# Swapping residues in a minibinder against a cupin domain protein

The target is a cupin type-2 domain-containing protein from Halothiobacillus diazotrophicus.

Target sequence: MPDRQSYLNHRMEAETIDHGNGIIERCLMVPERHAITHCRLTELVIEPDRIANWPEGATDSERIWHVIDGAGLMTRDTDQFAIVPGDVIHIARGIAHQVHSRGQRPLQLLCVTCPTGDQPAAPSASSPN

Starting binder: MEAIERALARMEPEDAETLRRFVATGDWTASEVAHLLRRAAGPGMGPDELIDFVEDVLAVLRRPRQ

Structure prediction before any mutation:
């Protein structure tokens, strides 16, 4: 029988990565520790007034953000908009994005990161024969 | 109470009544709050105003009960 910890992680026990500058990431379900194989599920918590920034996007992955709590001003590529609880945002591979956590509450995001199915032409990631 | 007055001032009467019911009863879900926030925001609320509005609503709903 599979070990329960490979498919169940209690949030308070999740491995935490401190990125600095008030940005914390919890590894909720990740291939290095869990049974998941195609995606990563993390929680991103951004303290008030802090900015999380990915100027080149996620190089080999696409992302989905789901806002759990708080509010932010997001810039996705050239588009800028507020994100609030309940919002879901798709971020295609390589798309620059940032979010400014606004207000007095931390911005709390559920983040799904999935490797792209085929490797991109630039850089070429064609499977060898 | 300042946050609640600001939040209610931005709402149409039916949305304001929904928020008052959430506060009075404590009976709400994250989905219901998300729906209320987007419905009450309307098309004329810019990003900064929307963020302020959301912060006021969340502050009101997350207060300890007396």
């Amino acid at each position: 029988m599979p070990d329960r910890q490979s498919y169940l992680n209690h949030r308070m026990e999740a491995e935490t990565i401190d990125h600095g500058n008030g940005i914390i990431e919890r590894c909720l379900m990740v291939p290095e520790r869990h049974a998941i194989t195609h995606c990563r599920l993390t929680e991103l918590v951004i303290e008030p007034d802090r900015i999380a920034n990915w100027p080149e996007g996620a190089t080999d992955s696409e992302r989905i953000w789901h806002v759990i709590d708080g509010a932010g001003l997001m810039t996705r590529d050239t588009d800028q908009f507020a994100i609030v609880p309940g919002d879901v945002i798709h971020i295609a591979r390589g798309i620059a994005h940032q979010v400014h956590s606004r207000g007095q509450r931390p911005l709390q995001l559920l983040c799904v990161t999935c490797p792209t199915g085929d490797q991109p032409a630039a850089p070429s990631a064609s499977s060898p024969n | 109470m300042e946050a609640i007055e600001r939040a209610l001032a931005r709402m149409e009467p039916e949305d304001a009544e929904t928020l008052r019911r959430f506060v009075a009863t404590g009976d709400w879900t994250a989905s219901e709050v998300a729906h209320l926030l987007r419905r009450a925001a309307g098309p004329g609320m810019g990003p900064d105003e929307l963020i302020d509005f959301v912060e006021d609503v969340l502050a009101v709903l997350r207060r300890p009960r007396q």

All structures and binding effects described here are computed, not measured.

## Asp48→Glu and Leu58→Ala

Grafting Asp48→Glu and Leu58→Ala onto the starting binder leaves its predicted grip about the same. Both positions lie in the binder's fourth helix. Neither design settles into a reliable placement on the target, so there are no contacts to compare. The starting binder remains the current lead, the design each variant is built on and judged against.

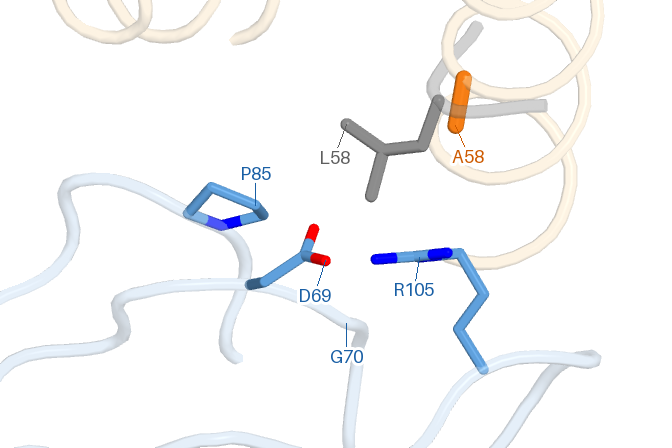
Leu58→Ala near target Asp69, Gly70, Pro85 and Arg105, with the old side chain gray, the new one orange and the target's residues blue. Only one of the repeated predictions is pictured each time, with dashes for its possible hydrogen bonds; the description keeps to bonds found in a majority of the models.

## Ala30→Asp

For this binder, Ala30→Asp is predicted to be roughly binding-neutral. The swap adds a negative charge to the third helix, but the placement stays uncertain, and alanine is kept.

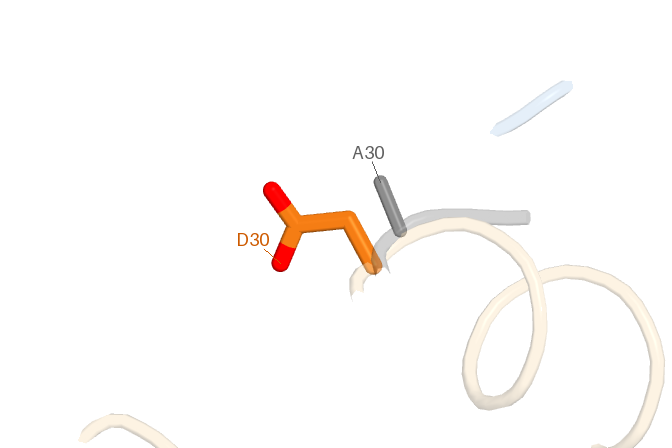
Ala30→Asp, with no target residue close enough to draw.

## Ala34→Asn and Pro47→Leu

Together, Ala34→Asn and Pro47→Leu make the binder inferior to the current lead in computed binding. The third helix gains a polar amide, and the fourth loses a rigid proline. With no dependable complex before or after, contacts cannot explain the decline. Both swaps are dropped.

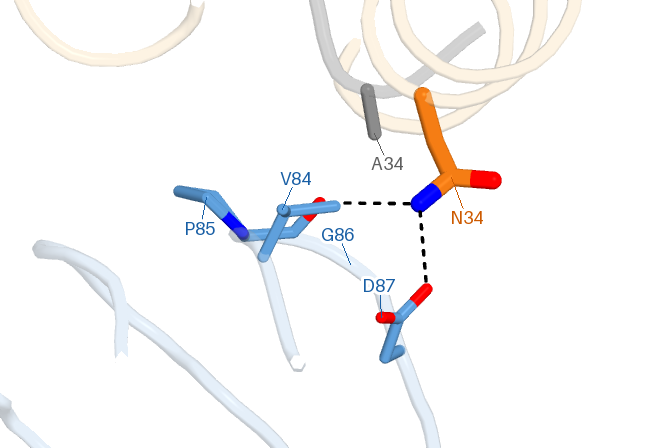
Ala34→Asn near target Val84, Pro85, Gly86 and Asp87.

## Arg38→Gln and Asp48→Tyr

Grafting Arg38→Gln and Asp48→Tyr onto the current lead loosens its modelled grip. The pair removes a positive charge from the third helix and a negative one from the fourth. The docking is still unresolved, leaving the cause open, and neither swap is kept.

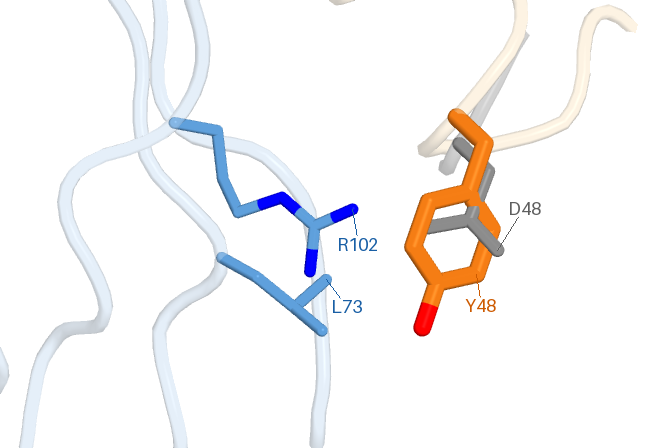
Asp48→Tyr near target Leu73 and Arg102.

## Asp48→Glu and Leu58→His

For this binder, Asp48→Glu with Leu58→His is expected to help binding. A well-defined complex now emerges. Binder Glu48 forms a salt bridge with target Arg102, while binder His58 rests against target Gly70, Pro85 and Arg105.

Glutamate reaches one carbon farther than aspartate, which may help it meet the arginine. Yet the same swap brought no gain alongside Ala58, so histidine makes the difference between those two variants. Its polar ring plausibly suits a patch that mixes backbone, proline and a charged side chain. This variant becomes the current lead.

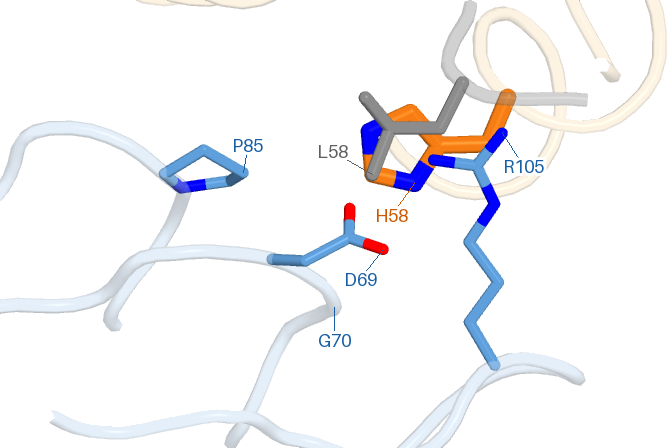
Leu58→His beside target Asp69, Gly70, Pro85 and Arg105.

## Leu37→Tyr and Glu48→Leu

In predicted binding, Leu37→Tyr with Glu48→Leu falls below the current lead. In the lead, Leu37 of the third helix touches target Pro85, and Glu48 pairs with target Arg102. Tyrosine is bulkier than the leucine it replaces, and Leu48 cannot form a salt bridge. Either could explain why the placement becomes uncertain again, and both are discarded.

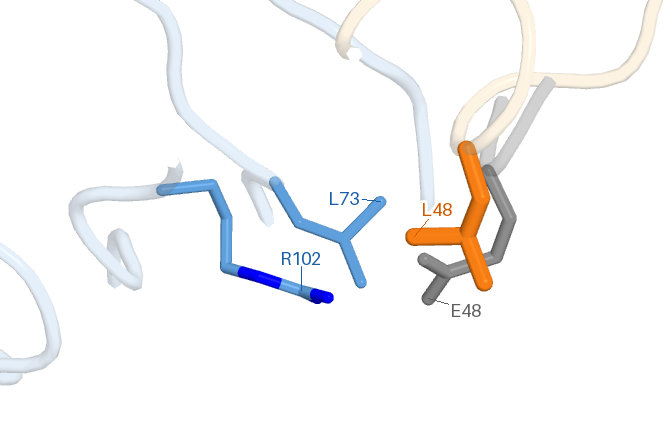
Glu48→Leu near target Leu73 and Arg102.

## Ala34→Ile and Ile51→Glu

Grafting on Ala34→Ile and Ile51→Glu greatly loosens the predicted grip. The lead's Ala34 sits against target Pro85, and its Ile51, in the fourth helix, nestles among target Leu73, Ala82 and Arg102. The variant has no clear binding position. Isoleucine may crowd the proline, while glutamate would put a charge on a largely nonpolar patch. The lead stands.

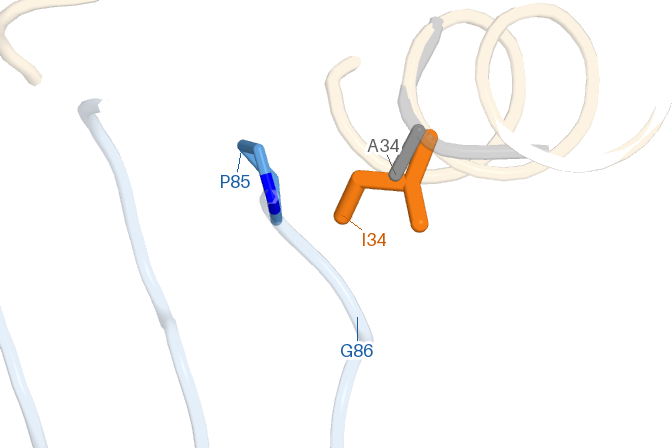
Ala34→Ile near target Pro85 and Gly86, with the variant laid onto the earlier design's pose.

## Ile51→Arg and Leu61→Trp

For this binder, Ile51→Arg with Leu61→Trp is computed to hinder binding severely. The defined complex disappears. Arginine at 51 would face both nonpolar residues and the like charge of target Arg102. Leu61, late in the fourth helix, hydrogen-bonds to target Arg105 through its backbone, so tryptophan's bulk could disturb that bond only indirectly.

Both swaps are dropped. Either charge at 51 has now accompanied a large decline, suggesting a preference for a hydrophobic residue, though neither was tested alone.

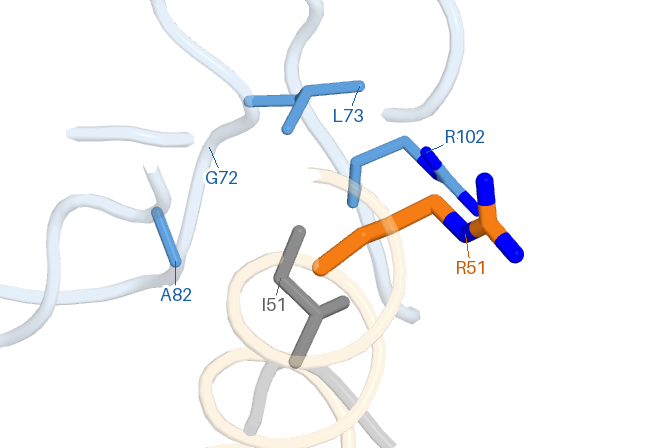
Ile51→Arg near target Gly72, Leu73, Ala82 and Arg102, with the variant laid onto the earlier design's pose.

## Arg38→Val and His58→Glu

Arg38→Val with His58→Glu presumably makes the binder far inferior to the current lead at binding the target. The lead's Arg38 lies along target Val84 and forms a salt bridge with target Asp87. Valine has neither that reach nor that charge. Glu58 gives up the histidine ring and might be repelled by nearby target Asp69. No trustworthy placement remains, and the pair is rejected.

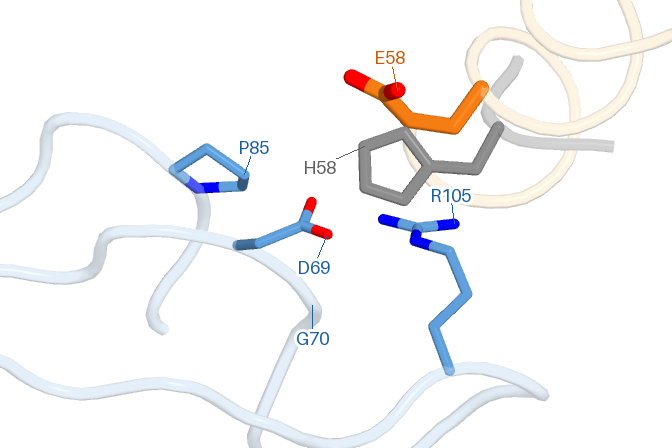
His58→Glu near target Asp69, Gly70, Pro85 and Arg105.

## Arg38→Lys and Glu48→Ala

Grafting Arg38→Lys and Glu48→Ala onto the current lead sharply weakens its modelled grip. The docking turns uncertain. Alanine cannot pair with target Arg102. Lysine keeps a positive charge for target Asp87 but lacks arginine's flat, multiply hydrogen-bonding tip. Because both salt bridges are altered at once, lysine's own effect is unknown. Neither swap is kept.

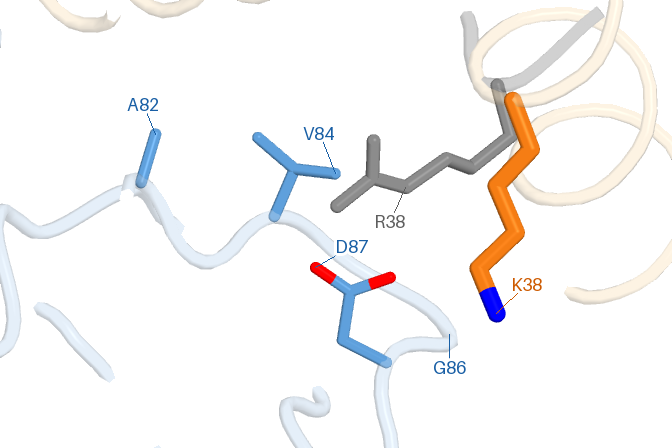
Arg38→Lys near target Ala82, Val84, Gly86 and Asp87.

## Leu8→Ile and His58→Leu

For this binder, Leu8→Ile with His58→Leu is predicted to hinder binding. Leu8, in the first helix, has no lasting contact with the target, whereas His58 meets target Gly70, Pro85 and Arg105. Restoring leucine at 58 coincides with losing the defined complex, which fits a preference for histidine, although Ile8 could affect the binder's fold. The lead is unchanged.

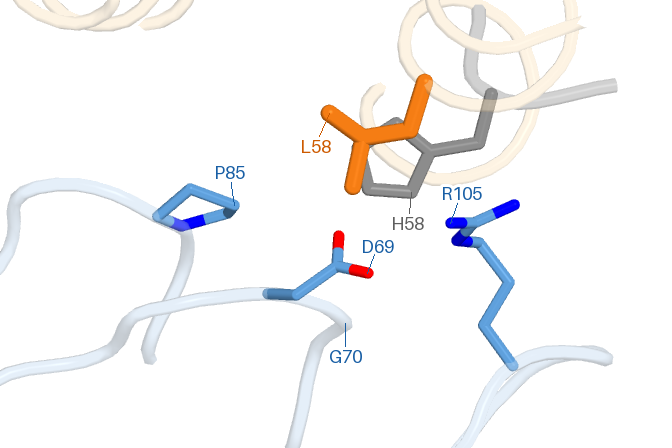
His58→Leu near target Asp69, Gly70, Pro85 and Arg105.

## Leu37→Lys and Val54→Ala

In expected binding, Leu37→Lys with Val54→Ala is far inferior to the current lead. The lead's Leu37 touches target Pro85, and Val54, in the fourth helix, touches target Val84. One swap adds charge and the other removes bulk, so both probably erode hydrophobic contact with this target loop. The variant finds no convincing placement and is set aside.

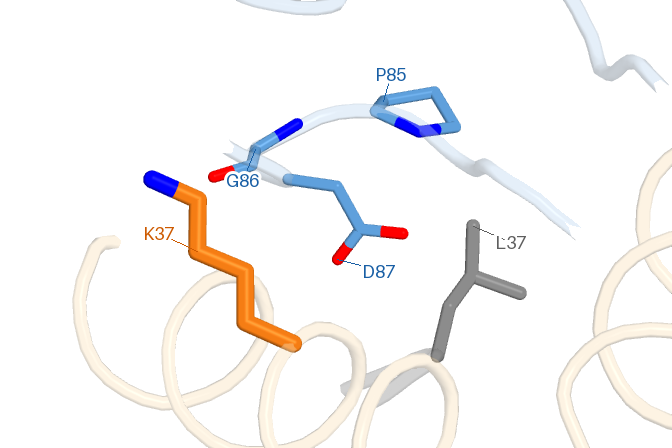
Leu37→Lys near target Pro85, Gly86 and Asp87, with the variant laid onto the earlier design's pose.

## Leu50→Phe

Grafting Leu50→Phe onto the current lead greatly improves its predicted grip. In the fourth helix, Leu50 contacted target Ala82 and Val84. Phenylalanine keeps only Val84, and the binder shifts on the target.

Binder Ala30 now reaches target Pro85, Ala34 moves from Pro85 to Val84, and Glu48 gains contact with target Leu73. Meanwhile, binder Arg38 leaves target Val84, and His58 leaves target Gly70. This lone swap earns the credit, probably because the larger ring reseats both helices more favorably. Phe50 joins the current lead.

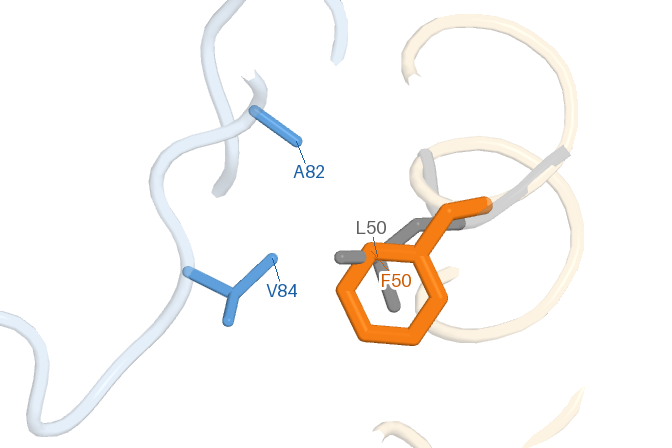
Leu50→Phe beside target Ala82 and Val84.

## Glu55→Tyr and Arg62→Tyr

For this binder, Glu55→Tyr with Arg62→Tyr is modelled to hinder binding greatly. The lead's Glu55 lies against target Ala71 and Gly103 and hydrogen-bonds to the backbone of Gln104. Its Arg62, also in the fourth helix, forms a salt bridge with target Asp69 and leans on Arg105 despite their like charges.

Tyrosines would relieve that repulsion but forfeit the salt bridge and probably the hydrogen bond. The complex is no longer well defined, and both swaps are discarded.

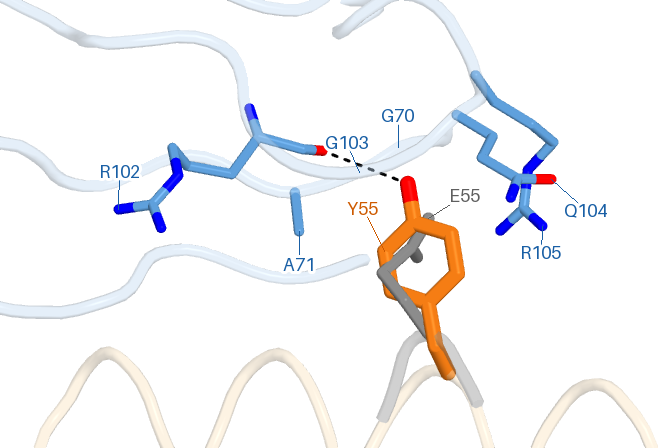
Glu55→Tyr near target Gly70, Ala71, Arg102, Gly103, Gln104 and Arg105.

## Glu12→Thr and Ser31→Ala

Glu12→Thr with Ser31→Ala presumably makes the binder superior to the current lead at binding the target. Position 12, in a binder loop, makes no persistent target contact with either residue. In the third helix, Ser31 only grazed target Pro85 and Gly86, whereas Ala31 settles against Pro85. A methyl group suits the nonpolar proline ring, and alanine favors helices, so Ala31 is the likelier contributor, though it is not tested alone. Both swaps are carried forward.

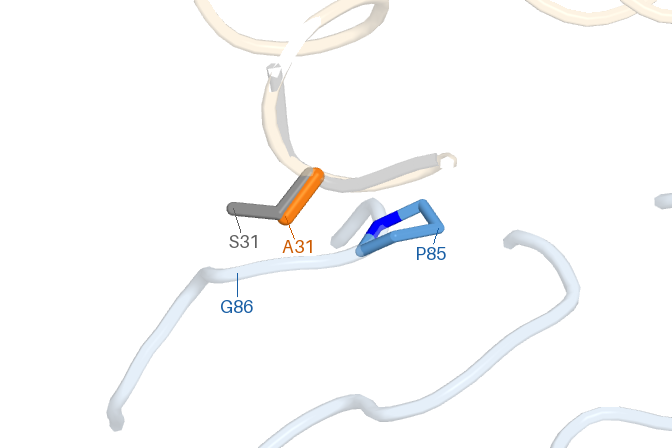
Ser31→Ala beside target Pro85 and Gly86.

## Ala30→Tyr and Glu48→Tyr

Grafting Ala30→Tyr and Glu48→Tyr onto the current lead loosens its computed grip. Tyr30 keeps alanine's contact with target Pro85 and also reaches target Asp69, while binder Arg62 loses its salt bridge to that aspartate. Tyr48 still touches target Leu73 and Arg102, but without glutamate's charge pairing. The rings apparently fail to repay the lost salt bridges, and neither is kept.

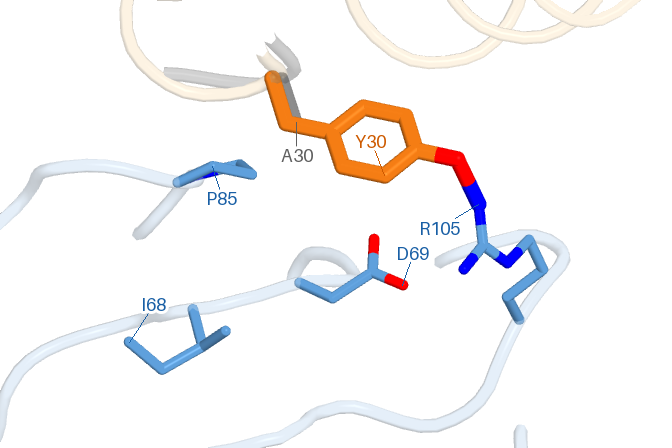
Ala30→Tyr near target Ile68, Asp69, Pro85 and Arg105.

## What this target wants from a binder

The best design carries Glu12→Thr, Ser31→Ala, Asp48→Glu, Leu50→Phe and Leu58→His. It is predicted to bind far better than the starting binder, with a confidently modelled interface.

Final binder: MEAIERALARMTPEDAETLRRFVATGDWTAAEVAHLLRRAAGPGMGPEEFIDFVEDVHAVLRRPRQ

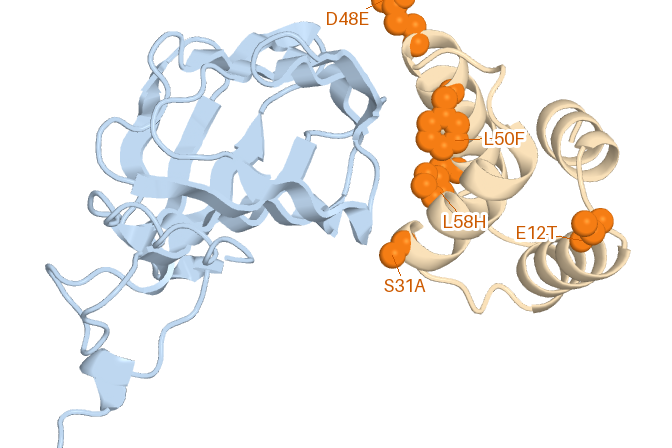
The final complex, with the target pale blue, the binder pale orange and side chains that differ from the start as orange spheres.

The predictions favor a nonpolar center built from the binder's third and fourth helices. Small alanines at 30, 31 and 34 fit against target Pro85, while Ala34, Phe50 and Val54 cover target Val84. Binder Pro47 and Ile51 lie on the neighboring strands around target Leu73 and Ala82. Phe50 has the clearest support as an individual swap.

Around that center, the predictions favor complementary charges: binder Arg38 for target Asp87, Glu48 for Arg102, and Arg62 for Asp69, with binder Glu55 hydrogen-bonding to the backbone of target Gln104. Histidine is the favored residue tried at 58, although it is not among the final design's steady contacts.

The predictions argue against charge at 37 or 51, extra bulk at 30 or 34, a smaller residue at 54, and replacing the charged partners with neutral side chains. These warnings come from paired swaps, so each is less certain for any one position.